Improving a nanobody against the transcriptional regulator ImmR, one variant at a time

The target is ImmR, an HTH-type transcriptional regulator from Bacillota, and the binder is a nanobody; residues in both are numbered sequentially from the first one shown.

Target sequence: MNILGKRIKQLREENHLNQIELAKTLNISNTTLSQYETGQRVPSDDVKIKICKIFNVTLDYLLGVSETRNYETETIAAHHDGEEFTNEELEEIEAFKEFVKSRRNK

Starting nanobody, the first reference: QVQLQESGGGLVQPGGSLRLSCAASGSDQIIFRLGWYRQVPGKERELVATIKLAGLARFADSARGRFTISRGNAKNTVYLQMNNLKPEDTAVYYCWSEPFTDPNSETWGQGTQVTVSS

This is the structural model for those sequences.
């Protein structure tokens, strides 16, 4: 089982991207991306770095050395997974973001 | 080519709130950054907020704490929630996008007017 390929696929799907969009962005063929995700082919270091930048993860995470995706403490806006939120829901999202930020400040 | 369609501008009283929306279409690659700039007549466009694909946001000092930004990646939409609006927030607000591979290929919407006045 290939951790690198599984994490590429997971990151792509979590962000609601199809293979065409990601392959185009990486300047590779759809077939090559599919082979990366299934572990049939290993991406170059340049492609790994691009994947890390696109998805805001460390190389250690992408390669399976770490379970921690990144160490950034920036404010994270909620993703709207194809659905619009009501004003009340947006207020709850903002309150949750404040709660998360307060936990990061020790 | 990326096309940006804004909505949600209007007239609001000081202390009020508005939610701007923008839908991006026409891209066959990832829209890496989405965001909002604003322009007061006679001044240059200035950053309000941007958000990356993975959700990391950046705000201008004037917006931090009052404005929030979010995006929906499935539909390539970006939202700016503006709270506690002040007269100095009056401007034309532009949706903005940037691809991952060529930051000089940024795209702008047509703009939506936000007016904060009693």
């Amino acid at each position: 089982m290939n951790i690198l390929g599984k994490r590429i696929k997971q990151l792509r799907e979590e962000n609601h991207l199809n293979q065409i969009e990601l392959a185009k962005t990486l300047n590779i063929s759809n077939t090559t991306l599919s082979q990366y995700e299934t572990g049939q082919r290993v991406p170059s270091d340049d492609v790994k770095i691009k994947i890390c930048k696109i998805f805001n993860v460390t190389l250690d995470y992408l390669l399976g050395v770490s379970e921690t995706r990144n160490y950034e403490t920036e404010t994270i806006a909620a993703h709207h997974d194809g659905e619009e939120f009501t004003n009340e829901e947006l207020e709850e999202i903002e309150a949750f973001k404040e709660f998360v930020k307060s936990r990061r400040n020790k | 080519q990326v096309q940006l369609q804004e909505s949600g501008g209007g007239l609001v009283q000081p202390g009020g709130s508005l939610r701007l929306s923008c839908a991006a279409s026409g891209s066959d690659q990832i829209i890496f950054r989405l965001g909002w700039y604003r322009q007061v007549p006679g001044k240059e466009r200035e950053l309000v907020a941007t958000i990356k694909l993975a959700g990391l946001a950046r705000f201008a000092d004037s917006a931090r704490g009052r404005f929030t930004i979010s995006r929906g990646n499935a539909k390539n939409t970006v939202y700016l929630q503006m709270n506690n609006l002040k007269p100095e927030d009056t401007a034309v607000y532009y949706c903005w996008s940037e691809p991952f591979t060529d930051p000089n290929s940024e795209t702008w919407g047509q703009g939506t007017q936000v007016t904060v006045s009693s």

The structures and the outcomes below are all computed: a structure prediction model's view of the interface decides each one, and nothing has been measured in an assay.

The first variant is T101S, in CDR3. In the reference, the binder's T101 rests against T25 of the target. Predicted binding is essentially unchanged, and the reference stays as it is. S101 still meets T25, now through a side-chain H-bond to its backbone, while the pose shifts a little. Serine keeps threonine's hydroxyl and loses only a methyl group, so a small effect is plausible.

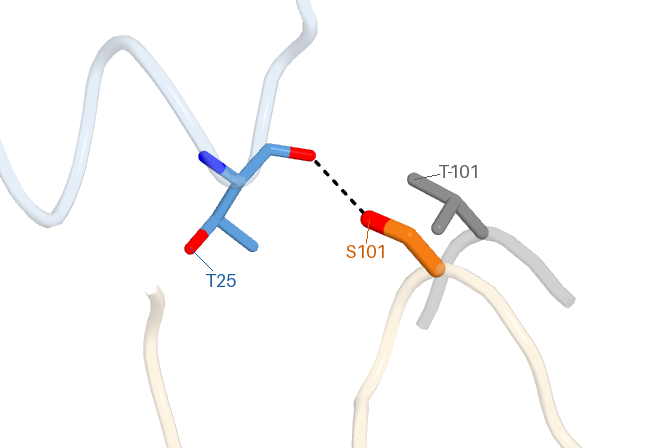
Close-up of T101S, with the old side chain in gray, the new one in orange and T25 of the target in blue. Dashes in these pictures mark polar contacts in a single prediction; the discussion ignores those that don't recur across predictions.

Next comes F100Y, also in CDR3. The binder's F100 lies against four target residues, T25, K50, K53 and I54, making it one of the broadest contacts in the interface. Computed binding goes down sharply, and the mutation is dropped. The model no longer settles on a reliable placement for the binder, so there are no new contacts to interpret. Tyrosine differs from phenylalanine by one hydroxyl, and a likely reason is that this added polar group is poorly accommodated where the ring is buried.

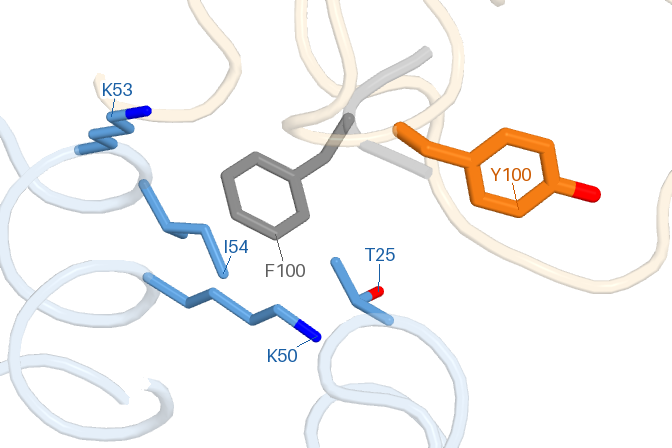
Close-up of F100Y, with T25, K50, K53 and I54 of the target.

L53Y changes a CDR2 residue. The binder's L53 sits against N15, L17 and F55 of the target. Predicted binding is reduced, so L53 is kept. Y53 holds all three of those neighbors and adds I54, yet the pose shifts and the binder's I30 loses its contacts with L17 and L22. Q29 gains a side-chain H-bond to the backbone of K24, but no longer lies against that lysine's side chain. The larger tyrosine may win its own contacts at the expense of those made by I30.

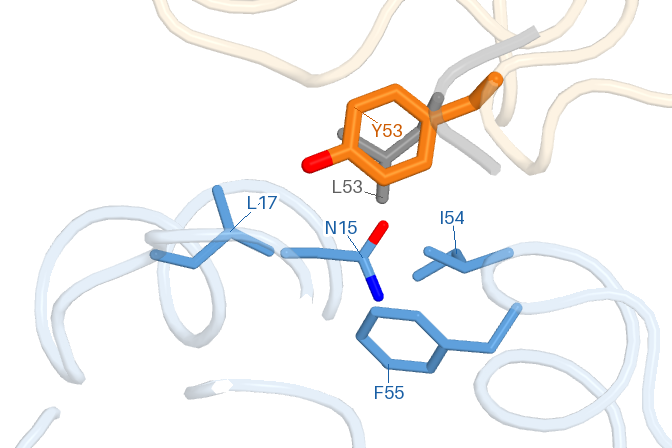
Close-up of L53Y, with N15, L17, I54 and F55 of the target.

One position along CDR2 is A54I. The small A54 touches F55 of the target. Predicted binding shows no real change, and the reference is retained. I54 of the binder reaches N56 of the target as well as F55, but as the pose shifts, the H-bond from the binder's N73 to N15 disappears. The extra hydrophobic surface may simply be offset by that lost polar contact.

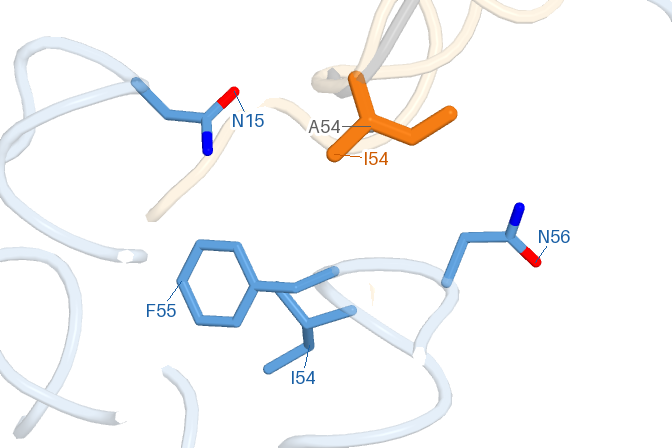
Close-up of A54I, with the old binder laid onto the new pose and N15, I54, F55 and N56 of the target.

The next variant combines two mutations, R33E + L53I. R33, in CDR1, has no steady contact with the target, while L53 has the contacts with N15, L17 and F55 described above. Computed binding goes up, and both mutations are carried into a new reference. E33 also makes no steady contact. I53 keeps L17, exchanges N15 and F55 for I54, and its backbone forms an H-bond to H79. Elsewhere, the binder's I30 gains E21, while N73 loses its H-bond to N15, A74 loses H16 and T101 loses T25. The contacts alone do not explain the gain, and this variant cannot say which mutation is responsible. One possibility is charge: the site contains several lysines, which a glutamate should suit better than an arginine, even at a distance.

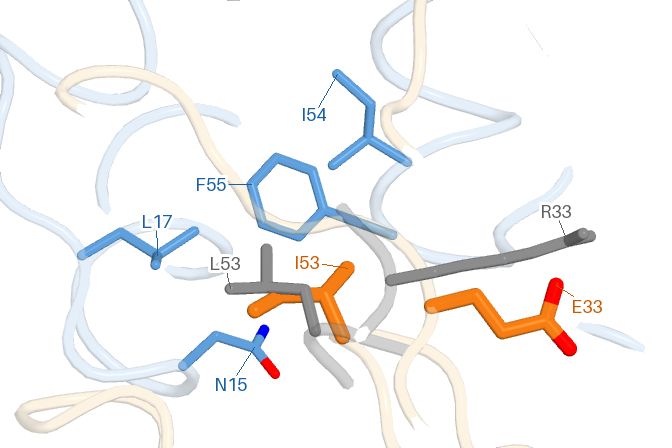
Close-up of R33E + L53I, with N15, L17, I54 and F55 of the target.

Against this new reference, F32Y is tried in CDR1. The binder's F32 lies against K53 and I54 of the target. Predicted binding stays level, and F32 remains. Y32 keeps both neighbors, and its side chain adds an H-bond to the backbone of K53. A new H-bond that brings no predicted benefit is not unusual, since polar groups must give up water to form one.

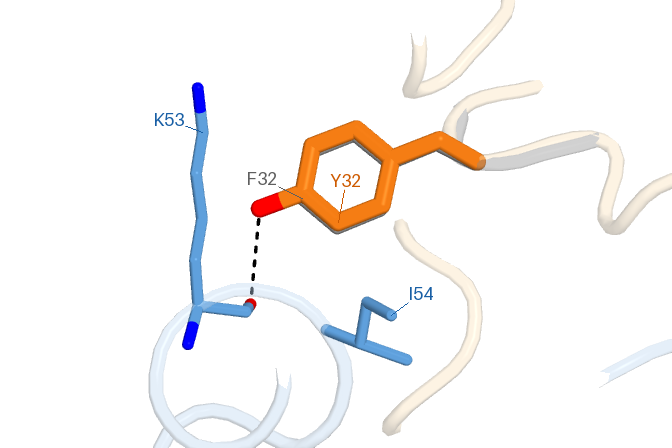
Close-up of F32Y, with the old binder laid onto the new pose and K53 and I54 of the target.

L56Q returns to CDR2. The binder's L56 only grazes N56, E72 and T75 of the target. Predicted binding is improved, and Q56 joins the reference alongside E33 and I53. Q56 now rests firmly against N56, and as the pose shifts, T68 in the binder's framework comes into contact with A77. The old leucine was a hydrophobic side chain among polar and charged neighbors, a setting in which glutamine is probably more at home.

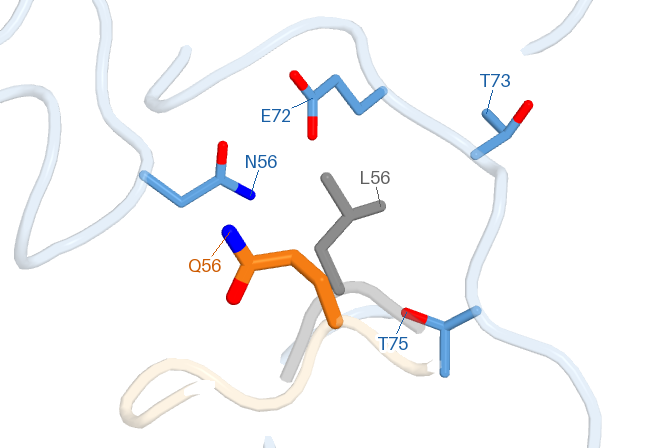
Close-up of L56Q, with N56, E72, T73 and T75 of the target.

Its neighbor is changed in A57T. The binder's A57 makes only slight contact with T75 and A78 of the target. Computed binding neither rises nor falls appreciably, and A57 stays. T57 has no steady contact at all, and the small shift in pose also removes the one between T68 and A77. The position appears to lie at the margin of the interface, where a modest change in size matters little.

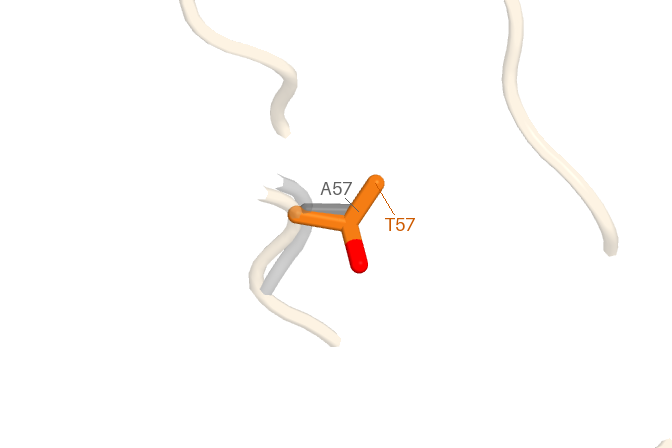
Close-up of A57T, with no target residue near enough to be drawn.

Two loops change together in A54L + F100L. The binder's A54 touches F55, and F100 still covers T25, K50, K53 and I54. Predicted binding is greatly reduced, and neither mutation is kept. The model finds no dependable placement for this binder, so the new contacts cannot be read. The two mutations cannot be separated here. Still, isoleucine was tolerated at position 54 in an earlier reference, which makes the loss of the aromatic ring at position 100 the likelier cause.

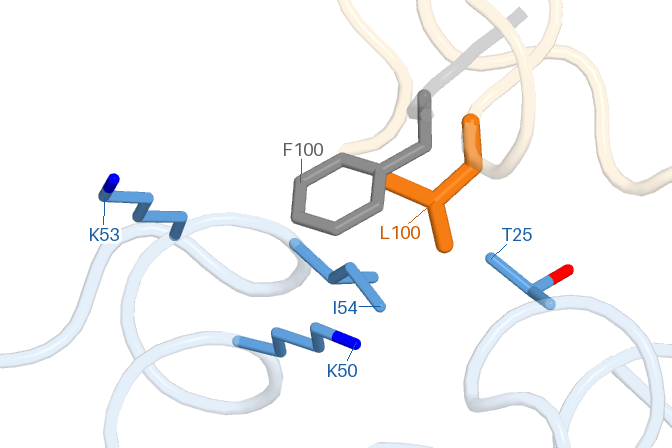
Close-up of F100L from the variant A54L + F100L, laid onto the earlier design's pose, with T25, K50, K53 and I54 of the target.

F32Y + F100I again pairs CDR1 with CDR3. In the current reference, F32 lies against I54, and F100 has its usual four neighbors. Computed binding goes down, so both phenylalanines stay. Y32 touches K53 and I54 and makes its side-chain H-bond to the backbone of K53, as before. I100 holds on to K53 and I54 but loses T25 and K50, and T68 also loses A77. Because F32Y alone made no difference earlier, the drop more likely comes from F100I, whose smaller, non-aromatic side chain covers less of the target.

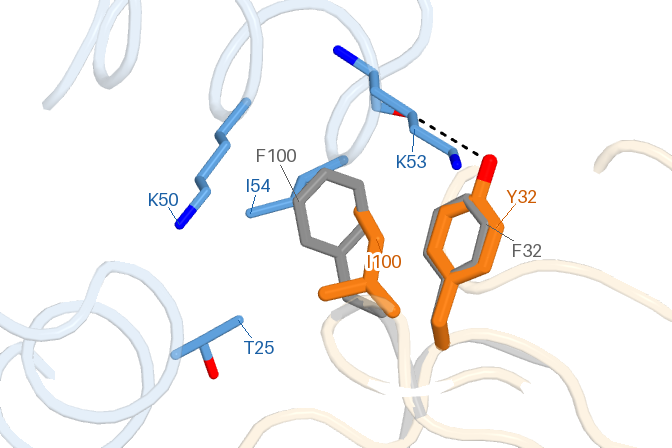
Close-up of F32Y + F100I, with the old binder laid onto the new pose and T25, K50, K53 and I54 of the target.

I51F lies at the start of the CDR2 stretch facing the target. The binder's I51 has only a faint contact with A78. Predicted binding falls steeply, and I51 is kept. No trustworthy pose emerges. So slight a contact cannot account for so large a loss; perhaps the bulkier phenylalanine does not fit its surroundings.

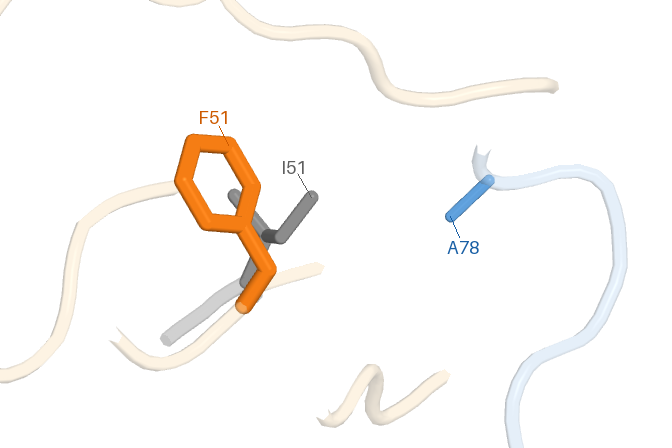
Close-up of I51F, with the variant laid onto the earlier design's pose and A78 of the target.

I53L puts the starting residue back at position 53, with E33 and Q56 still in place. The binder's I53 touches L17 and I54 of the target. Predicted binding is about the same, and the reference keeps I53. L53 trades those neighbors for N15 and F55. The binder's A74 gains H16, T68 loses A77, and N73 still bonds to N15, though no longer to its backbone. Leucine and isoleucine are similar in size and hydrophobicity, and either seems to serve. This also bears on the earlier pair: if isoleucine is not needed here, R33E probably accounts for much of that gain, although it was never tried alone.

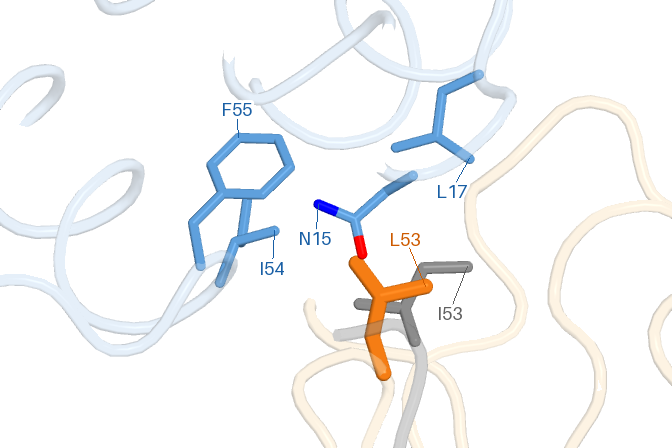
Close-up of I53L, with N15, L17, I54 and F55 of the target.

P99L is in CDR3, right beside F100. The binder's P99 has no steady contact with the target. Computed binding goes up, and L99 enters the reference. L99 makes no steady contact either. N73 gains an H-bond to N15 and A74 gains H16, while T68 loses A77, but much the same changes accompanied I53L without any benefit, so they do not explain this result. Proline restricts the backbone, and replacing it may let the loop hold F100 more favorably.

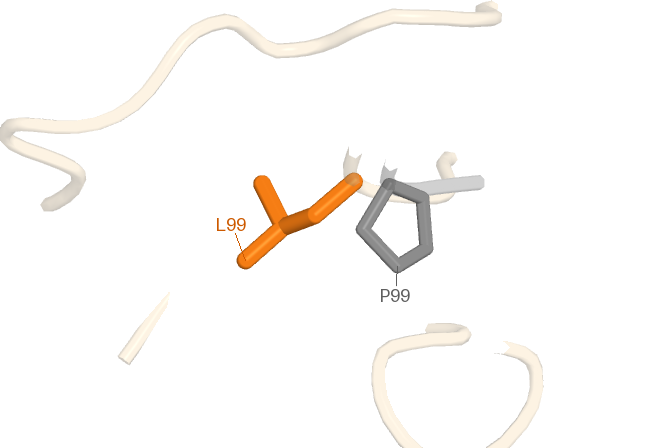
Close-up of P99L, with no target residue near enough to be drawn.

Q29L tests a CDR1 residue. The binder's Q29 lies against K24 of the target. Predicted binding is much reduced, and Q29 stays. L29 still touches K24, although the pose shifts, so the contacts do not show why the loss is so large. Part of it may be that leucine has no polar group to offer beside a charged lysine.

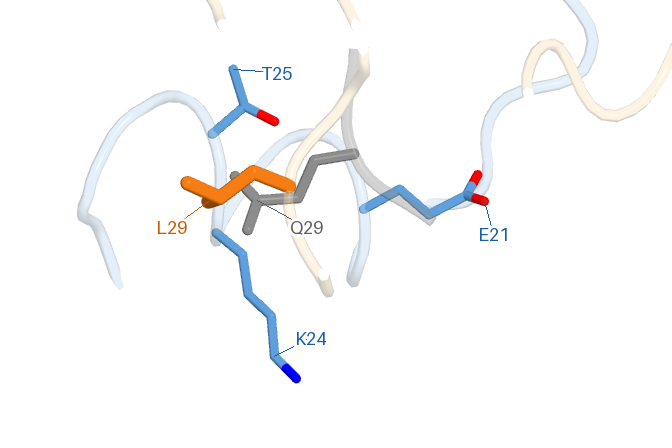
Close-up of Q29L, with E21, K24 and T25 of the target.

I30F + G55N joins CDR1 to CDR2. The binder's I30 is surrounded by L17, E21, L22, T25 and I54, and its backbone forms an H-bond to T25; G55 has no steady contact in this reference. Computed binding drops heavily, and both original residues are retained. The binder has no reliable predicted placement. Both new side chains are larger than the ones they replace, and either could be too bulky, so the blame cannot be assigned.

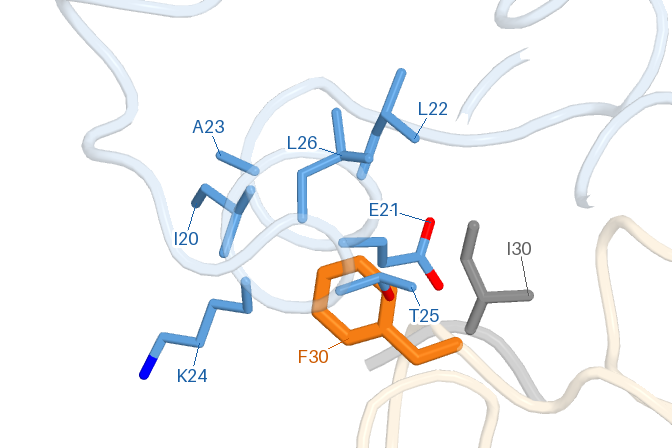
Close-up of I30F from the variant I30F + G55N, laid onto the earlier design's pose, with I20, E21, L22, A23, K24, T25 and L26 of the target.

I53H revisits CDR2. The binder's I53 lies against L17 and I54 of the target. Predicted binding is far lower, and the reference does not change. The model again fails to place the binder with any confidence. Histidine is much more polar than isoleucine, which probably suits these hydrophobic neighbors badly.

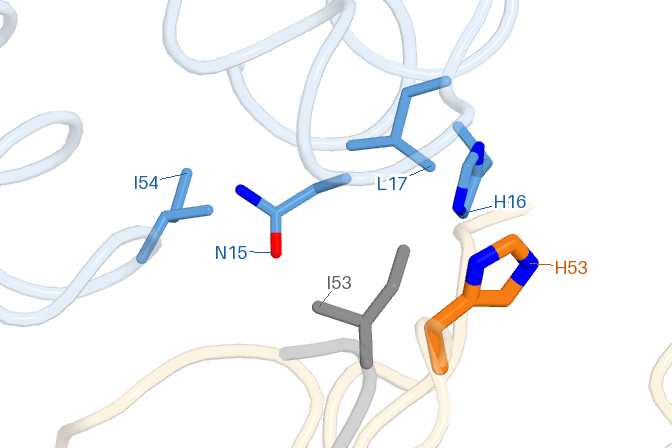
Close-up of I53H, with N15, H16, L17 and I54 of the target.

The best design overall is therefore the reference carrying R33E, L53I, L56Q and P99L, and its predicted binding is far better than that of the starting nanobody.

Final nanobody: QVQLQESGGGLVQPGGSLRLSCAASGSDQIIFELGWYRQVPGKERELVATIKIAGQARFADSARGRFTISRGNAKNTVYLQMNNLKPEDTAVYYCWSELFTDPNSETWGQGTQVTVSS

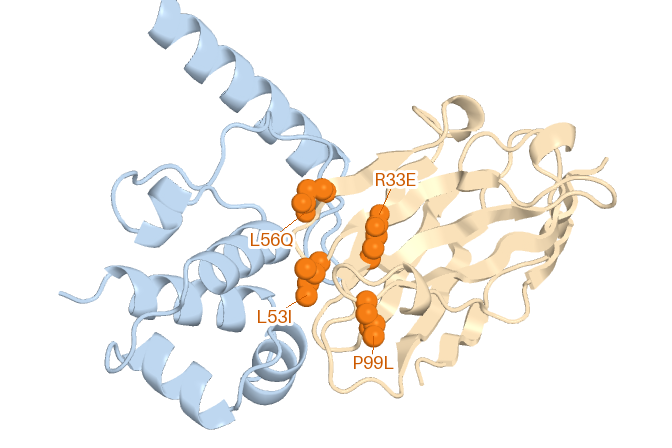
The whole final complex, with the target in pale blue, the binder in pale orange and the side chains that differ from the start as orange spheres.

What does this target want from a binder? The predictions favor a hydrophobic core with polar and charged contacts around it. At the binder's position 100, they favor phenylalanine, which covers T25, K50, K53 and I54: tyrosine fails alone, and leucine and isoleucine do poorly, though each was tried with a second mutation. Position 30 appears to want isoleucine, set among L17, E21, L22, T25 and I54; phenylalanine there failed only in company with G55N, so that lesson is less certain. Position 53 accepts leucine or isoleucine, while tyrosine is worse and histidine much worse. Position 32 takes phenylalanine or tyrosine equally well.

Around this core, the binder's D28 forms a salt bridge with K24, and Q29 beside it is predicted to be far better than leucine. Glutamine is favored over leucine at position 56, next to the target's N56. N73 and A74 contact N15 and H16, but neither was varied. Away from direct contact, the predictions favor leucine over proline at 99 and, probably, glutamate over arginine at 33. Positions 57 and 101 tolerate the small changes tried, as does 54 with isoleucine. The main things to avoid are polar replacements in the hydrophobic core, loss of the aromatic ring at 100, and added bulk at position 51, where a faint contact gives no warning of how large the predicted loss will be.